Engineer: The target is a calycin-like beta-barrel protein from Dysgonomonas, possibly a single domain of it: MKAISKIFGLMLTIAVAFSSCGGDDDNGDGKSEYTLKDAICKYSHDLGIASAGAQTITLQTTTNLDDMLKGYDYVAPITGGTMNLTKVTSIEIVGLKEGVVLQKFSLTINGVTKEFGDITTAKIELYNDVNLEYFKNVFNTMVSQKKLIVSATFTPSSKITDADALKVNFAFNGNFTYRK

The starting design is a 72-residue helical minibinder: ESRLLRQARAIRRAVRRGMRLNRWQKEELRQVRAVLLIFREKYRAEGTPEAREDIREIRRSRRVIREILRMA

Computed backbone of the complex, before any changes:
């Protein structure tokens, strides 16, 4: 269990440069900043495909941030957000039958690619610093681009049917801001 | 020395020289400091010499981040 340092990949996005002052509230517009706390952005990438196996498949979906936050009551466009790193609930592959392997499983989200290797279980280990760093970056692109464009690529080891309803699910817990 | 510890020390130096952090930067530091406790418990369960070294690195990183948050 020592391929890459366990916390070696976790990074801060703070740039050490000639930053201006960090006072950023109240830009003199009379608007106040509000926070939507502990909001759960759910994503489900439906892989529900039929495959005899042994052939690489790539499936892409697009989901808007506002659709992922549907059900929360906010009154202005989201202007920013921070991932709650300790509260991400799961990253799961649903519908994977016993004995089926998703070989060379990878995700490309908003242009950022991560390879997860062969997936033999329903859960992807989140508290691995390489995986956490990837999803932290994905969260940041989701906030800036106001959407997720997700591609899943894999080679099933054996047959998958439509009835399996294979999906990849994950949820981001975040604090989001808007101004009004 | 991990990348995280190196970054945290660089940020501490910059803050000592007058760099200010905005609300989002402070929140990132708080979130990272908190999640390091989850990694610490995972490494404690592993119990290997490599895991013990990672625990020491976590302790150092959390200390530096706490110092940054106190100053900013």
């Amino acid at each position: 269990m020592k391929a890459i340092s366990k916390i070696f990949g976790l990074m801060l996005t703070i740039a050490v440069a000639f930053s201006s002052c960090g006072g950023d509230d109240d830009n003199g517009d009379g608007k106040s900043e509000y926070t939507l706390k502990d909001a759960i952005c759910k994503y489900s990438h439906d892989l529900g495909i039929a495959s005899a196996g042994a052939q690489t498949i790539t499936l892409q979906t697009t989901t808007n941030l506002d659709d992922m936050l549907k059900g929360y009551d906010y009154v202005a466009p989201i202007t920013g957000g921070t991932m709650n790193l300790t509260k991400v609930t799961s990253i799961e592959i649903v519908g994977l039958k016993e004995g089926v392997v998703l070989q060379k499983f990878s995700l490309t989200i908003n242009g950022v690619t991560k390879e997860f290797g062969d997936i033999t279980t329903a859960k992807i280990e989140l508290y691995n610093d390489v995986n956490l760093e990837y999803f932290k970056n994905v969260f940041n692109t989701m906030v800036s681009q106001k959407k997720l464009i997700v591609s899943a690529t894999f080679t099933p080891s054996s047959k998958i049917t439509d009835a399996d309803a294979l999906k990849v699910n994950f949820a981001f817990n975040g604090n989001f801001t808007y101004r009004k | 020395e991990s990348r995280l510890l190196r970054q945290a020390r660089a940020i501490r130096r910059a803050v000592r020289r007058g760099m200010r952090l905005n609300r989002w930067q402070k929140e990132e530091l708080r979130q990272v400091r908190a999640v390091l406790l989850i990694f610490r418990e995972k490494y404690r369960a592993e119990g290997t010499p490599e895991a013990r070294e990672d625990i020491r690195e976590i302790r150092r990183s959390r200390r530096v981040i706490r110092e940054i948050l106190r100053m900013a």

Where does it sit?

Analyst: It lies against a hydrophobic loop near the start of the target chain, including Leu12 and Ile14. Its second helix also reaches the target's Thr82 to Thr86, Tyr127, and the helical Leu132 and Lys136. Every structure and outcome here is computed, with binding judged from modelled interfaces rather than measured.

Engineer: Each mutant is compared with the parent, the best design so far. What does arginine in place of the binder's Ala10 do?

Analyst: Predicted binding is unchanged. Ala10, in helix 1, has no steady contact. Arginine reaches the target's Val16, as does the binder's Ala14, without apparent benefit.

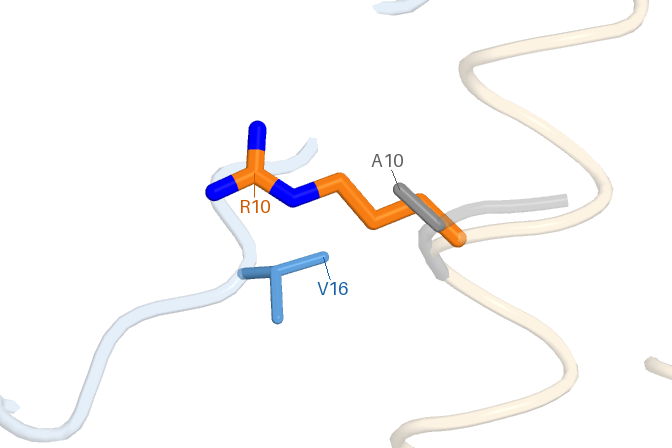
Arginine replacing Ala10 near Val16, with the old side chain gray, the new one orange and target residues blue, as in all close-ups. These views use one predicted model apiece and draw its polar contacts as dashes; the text goes by what most predictions agree on, which may be fewer bonds.

Engineer: And asparagine in place of Gln31, in helix 2?

Analyst: It scores level with the parent. The shorter amide loses the target's Asn84 but still packs against Leu85 and hydrogen-bonds to its backbone, so the Asn84 contact looks dispensable.

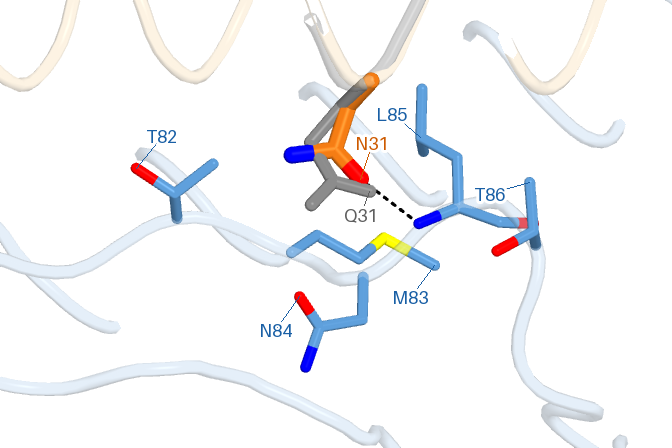
Asparagine replacing Gln31, beside target residues Asn84 and Leu85.

Engineer: What about alanine in place of Arg3, tyrosine in place of Glu27 and isoleucine in place of Glu28?

Analyst: The predicted effect is strongly negative, and no reliable pose emerges. In the parent, Arg3 only grazes the target, Glu27 rests on its Thr82, and Glu28 hydrogen-bonds to its Thr13 and forms a salt bridge with Lys136. Isoleucine can make neither bond, though the combined mutations prevent assigning blame.

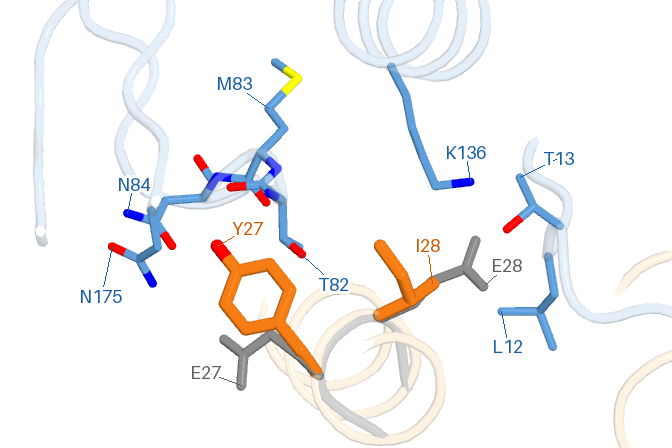
Tyrosine replacing Glu27 and isoleucine replacing Glu28, laid onto the parent's pose near target Thr13, Thr82 and Lys136.

Engineer: Suppose we put valine in place of Gln7, serine in place of Glu27 and histidine in place of Ala34?

Analyst: That mutant scores far below the parent, with its placement uncertain. Gln7 in helix 1 hydrogen-bonds to the backbone of the target's Leu12, which valine's side chain cannot do. Shortening Glu27 near target Thr82 or enlarging Ala34 near Thr86 could also contribute.

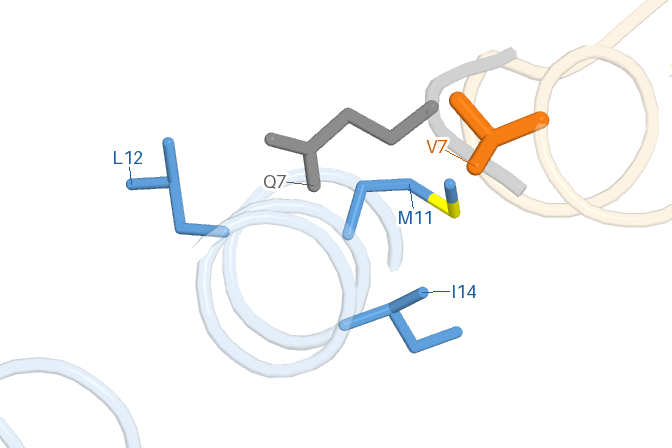
Valine replacing Gln7, by target residues Met11, Leu12 and Ile14.

Engineer: How does glutamine in place of Tyr43 fare?

Analyst: Predicted binding is reduced, and the model cannot settle on a pose. This helix 2 tyrosine packs against the target's Lys6 and Ile7, and glutamine probably lacks the broad surface to replace its ring.

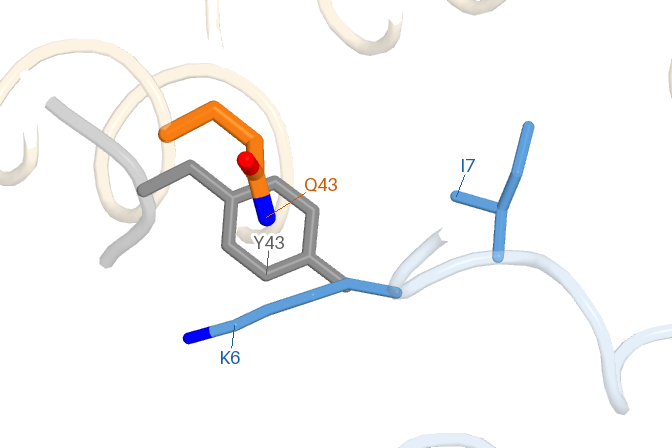
Glutamine replacing Tyr43, near target Lys6 and Ile7.

Engineer: And arginine in place of Glu28?

Analyst: Predicted binding is sharply reduced, leaving no dependable pose. This mutation puts a positive charge where glutamate pairs with the target's Lys136. Repulsion and the loss of glutamate's hydrogen bonds to Thr13 are likely causes.

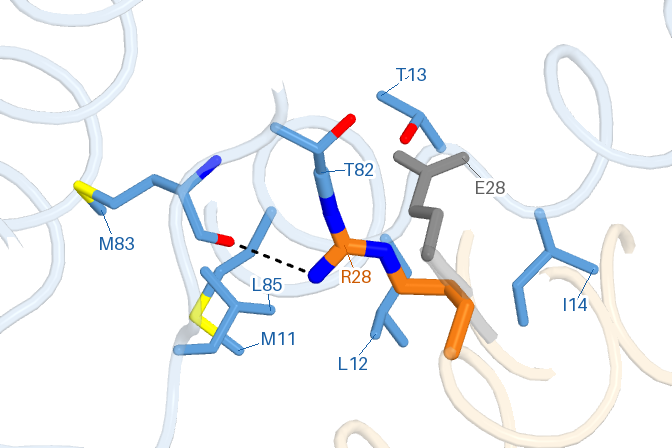
Arginine replacing Glu28, near target Leu12, Thr13 and Ile14.

Engineer: What happens with methionine in place of Arg20?

Analyst: The predicted effect is neutral. This binder loop residue only brushes the target's Ser20, and methionine makes no lasting contact, so little seems to be at stake.

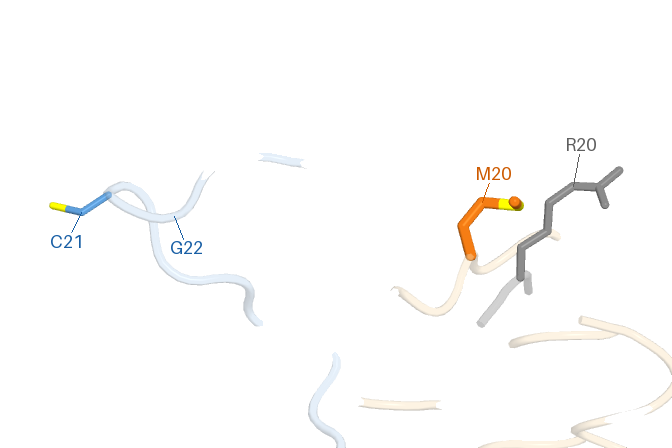
Methionine replacing Arg20, near target Cys21 and Gly22.

Engineer: Take phenylalanine in place of Ala10, aspartate in place of Glu46 and asparagine in place of Asp54.

Analyst: Together they score below the parent. Phe10 gains packing on the target's Phe18, and position 54 shifts from the target's Lys6 to Phe8. However, the shorter Asp46 loses the salt bridge to Lys6, and the binder's Tyr43 also leaves that lysine. Those losses may outweigh the gains, but no single mutation is isolated.

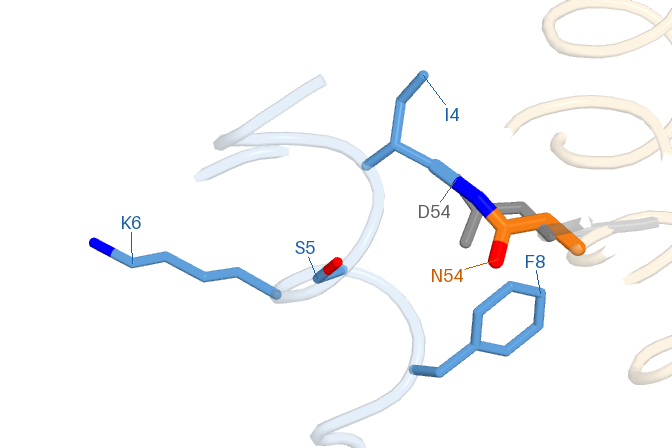
Asparagine replacing Asp54, near target Lys6 and Phe8.

Engineer: What does proline in place of Val35 do?

Analyst: Its predicted effect is heavily negative, with no trustworthy pose. Val35 nestles among the target's Leu85, Thr86, Tyr127 and Leu132. Proline probably spoils that fit and, lacking a backbone NH, disrupts helix 2.

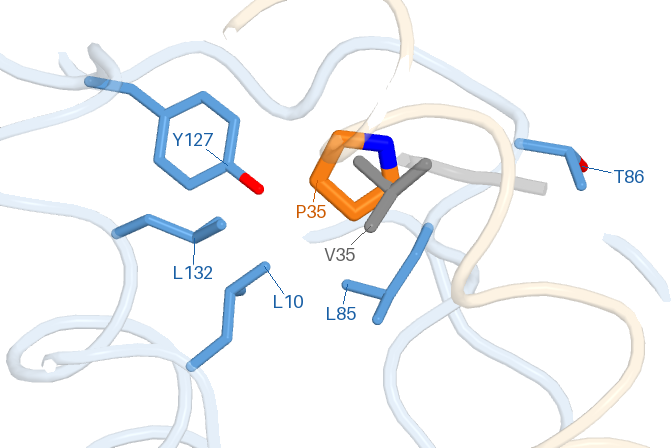
Proline replacing Val35, among target Leu85, Thr86, Tyr127 and Leu132.

Engineer: And phenylalanine in place of Val35?

Analyst: This too scores far below the parent and has no settled pose. The ring is hydrophobic but probably too large. Both substitutions suggest a pocket that needs a compact side chain on an intact helix.

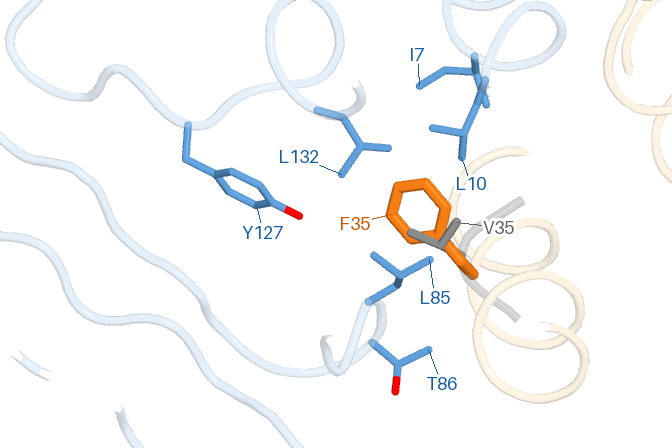
Phenylalanine replacing Val35, among target Leu85, Tyr127 and Leu132.

Engineer: How about aspartate in place of Glu50, in helix 3?

Analyst: Predicted binding is essentially unchanged. Glutamate only skims the target's Lys6, and aspartate keeps the charge while giving up that marginal contact.

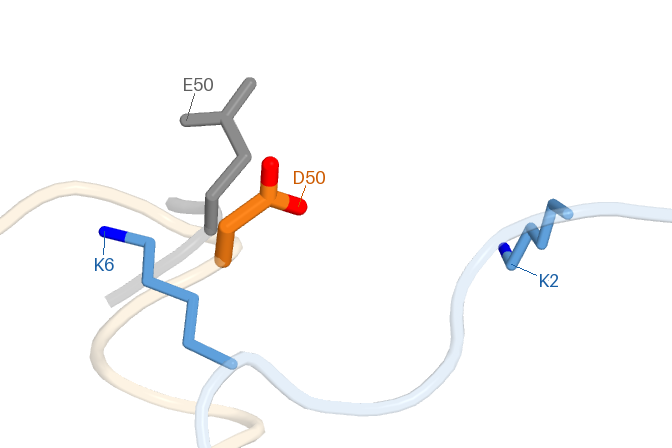
Aspartate replacing Glu50, near target Lys2 and Lys6.

Engineer: Consider phenylalanine in place of Leu21, threonine in place of Glu28 and methionine in place of Leu29.

Analyst: Predicted binding is greatly reduced, and the pose is unresolved. In the parent, Leu21 grazes the target's Ile14, while Leu29 packs against Leu12 and Ile14. Threonine cannot form the salt bridge to target Lys136, which fits the other Glu28 mutants, although either leucine mutation may add to the loss.

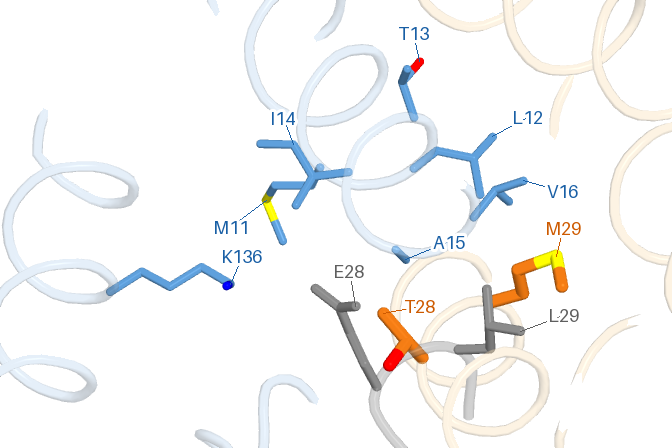
Threonine replacing Glu28 and methionine replacing Leu29, near target Leu12, Ile14 and Lys136.

Engineer: What about asparagine in place of Trp24?

Analyst: The predicted effect is positive, and this mutant becomes the parent. Tryptophan, early in helix 2, lies on the target's Gly81, Thr82 and Thr177. Asparagine hydrogen-bonds to Thr177, and its backbone bonds to Thr82. These polar strand residues apparently suit a small amide better than a bulky ring.

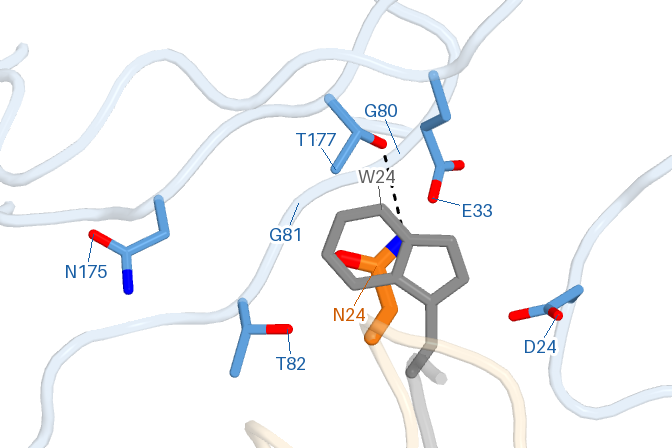
Asparagine replacing Trp24, by target Gly81, Thr82 and Thr177.

Engineer: And glutamine in place of Ala10, threonine in place of Asp54 and isoleucine in place of Val64?

Analyst: Predicted binding is improved, so all three are carried forward with Asn24. In this parent, Asp54 hydrogen-bonds to the target's Ser5. Threonine instead bonds to the Lys6 backbone and packs against Lys6 and Ile7. The binder's Tyr43 also bonds to that backbone while leaving Ile7, and its Glu57 takes up Ser5. Position 10 still just brushes target Val16, and position 64 has no steady contact. The rearrangement around Thr54 is a plausible cause, but it is not isolated.

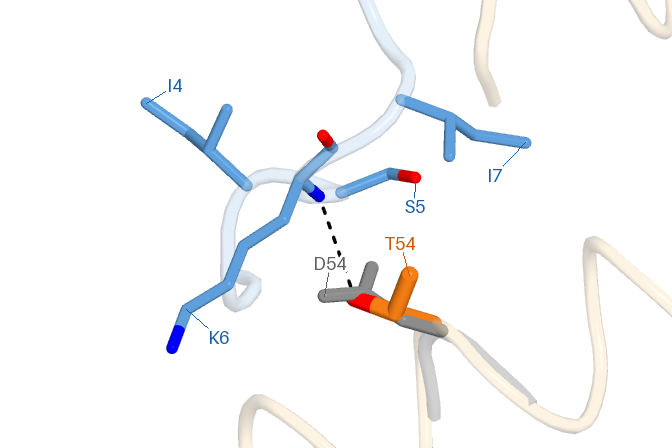
Threonine replacing Asp54, beside target Ser5, Lys6 and Ile7.

Engineer: What does phenylalanine in place of Gly18 do?

Analyst: It scores far below the parent, without a credible pose. Gly18 has no steady target contact, so lost contacts don't explain this. The binder's loop may need a backbone shape that glycine adopts easily.

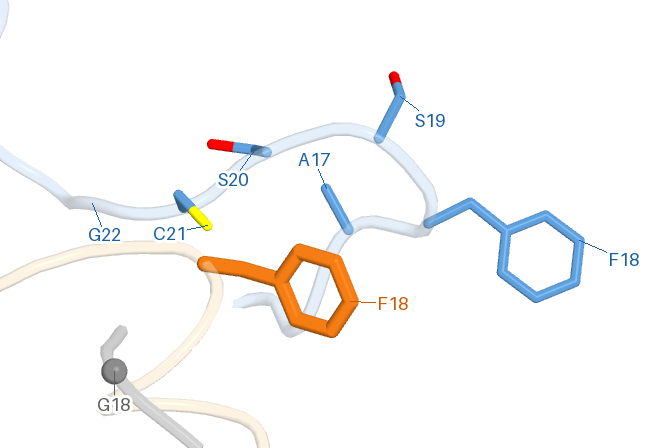
Phenylalanine replacing Gly18, laid onto the parent's pose near target Ala17 to Gly22.

Engineer: How does isoleucine in place of Leu4 compare?

Analyst: The two score about the same. Leucine in helix 1 packs against the target's Leu10 and Leu12. The similarly sized isoleucine keeps both and adds Met11, without displacing the parent.

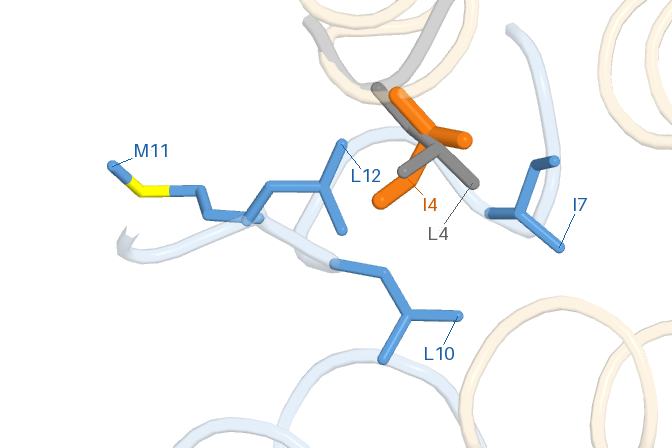
Isoleucine replacing Leu4, by target Leu10, Met11 and Leu12.

Engineer: And phenylalanine in place of Leu4?

Analyst: Here the predicted effect is negative. The ring keeps the target's Leu10 and Leu12 and adds Ile7, but the binder's Phe39 loses Ile7, and its Glu28 loses packing on Leu12 and Lys136. The extra bulk may shift the target loop at the expense of other contacts.

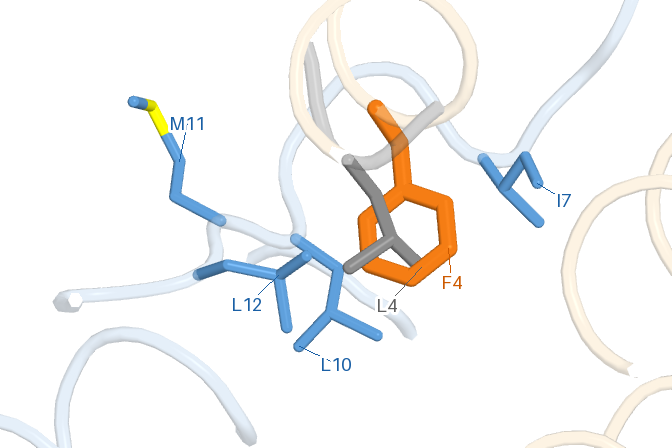
Phenylalanine replacing Leu4, by target Ile7, Leu10 and Leu12.

Engineer: What about methionine in place of Glu57, in helix 3?

Analyst: It scores above the parent and is kept. Glutamate's hydrogen bond to the target's Ser5 gives way to methionine packing on Phe8. The binder's Leu4, Leu36 and Phe39 also gather around that ring, while Tyr43 leaves target Lys6 and Phe39 leaves Ile7. A hydrophobic cluster around Phe8 seems to be worth more than the contacts it replaces.

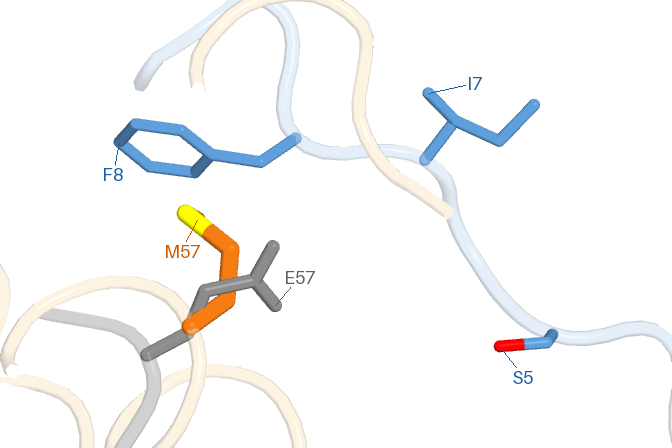
Methionine replacing Glu57, near target Ser5, Ile7 and Phe8.

Engineer: Which design is best overall?

Analyst: That mutant, which carries Gln10, Asn24, Thr54, Met57 and Ile64. It scores far above the starting design, and its predicted interface is confident: ESRLLRQARQIRRAVRRGMRLNRNQKEELRQVRAVLLIFREKYRAEGTPEARETIRMIRRSRRIIREILRMA

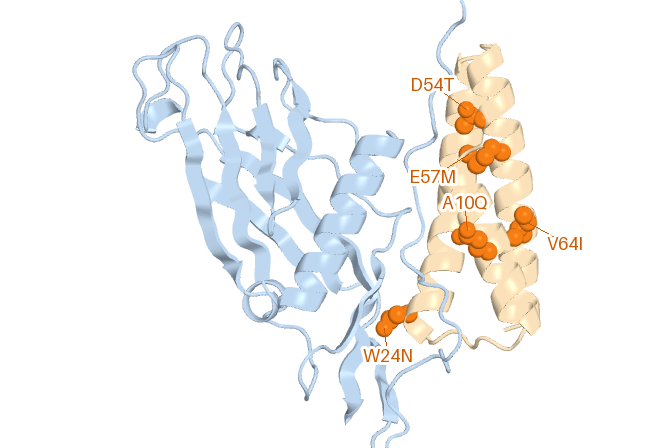
The final complex, with the target pale blue, the binder pale orange and side chains that differ from the start as orange spheres.

Engineer: So what does this target want from a binder?

Analyst: The predictions favor an interface built on helix 2. Glutamate at binder position 28 links the target's Thr13 and Lys136, compact valine at 35 fits by Leu85, Tyr127 and Leu132, and small, polar asparagine at 24 suits Thr82 and Thr177. Either amide serves at 31.

For the target's hydrophobic loop, they favor methionine at 57, tyrosine at 43 and leucine or isoleucine at 4. In the final model, Met57, Tyr43 and Leu4 surround target Phe8 with Leu36 and Phe39. The binder's Gln7, Ile11, Leu29 and Val32 hold target Leu12, though none is tested alone.

They argue against a positive charge at 28, proline or phenylalanine at 35, glutamine at 43, and phenylalanine at 4 or in place of the loop's Gly18. Extra contacts at the rim, such as arginine at 10 reaching target Val16, need not improve predicted binding.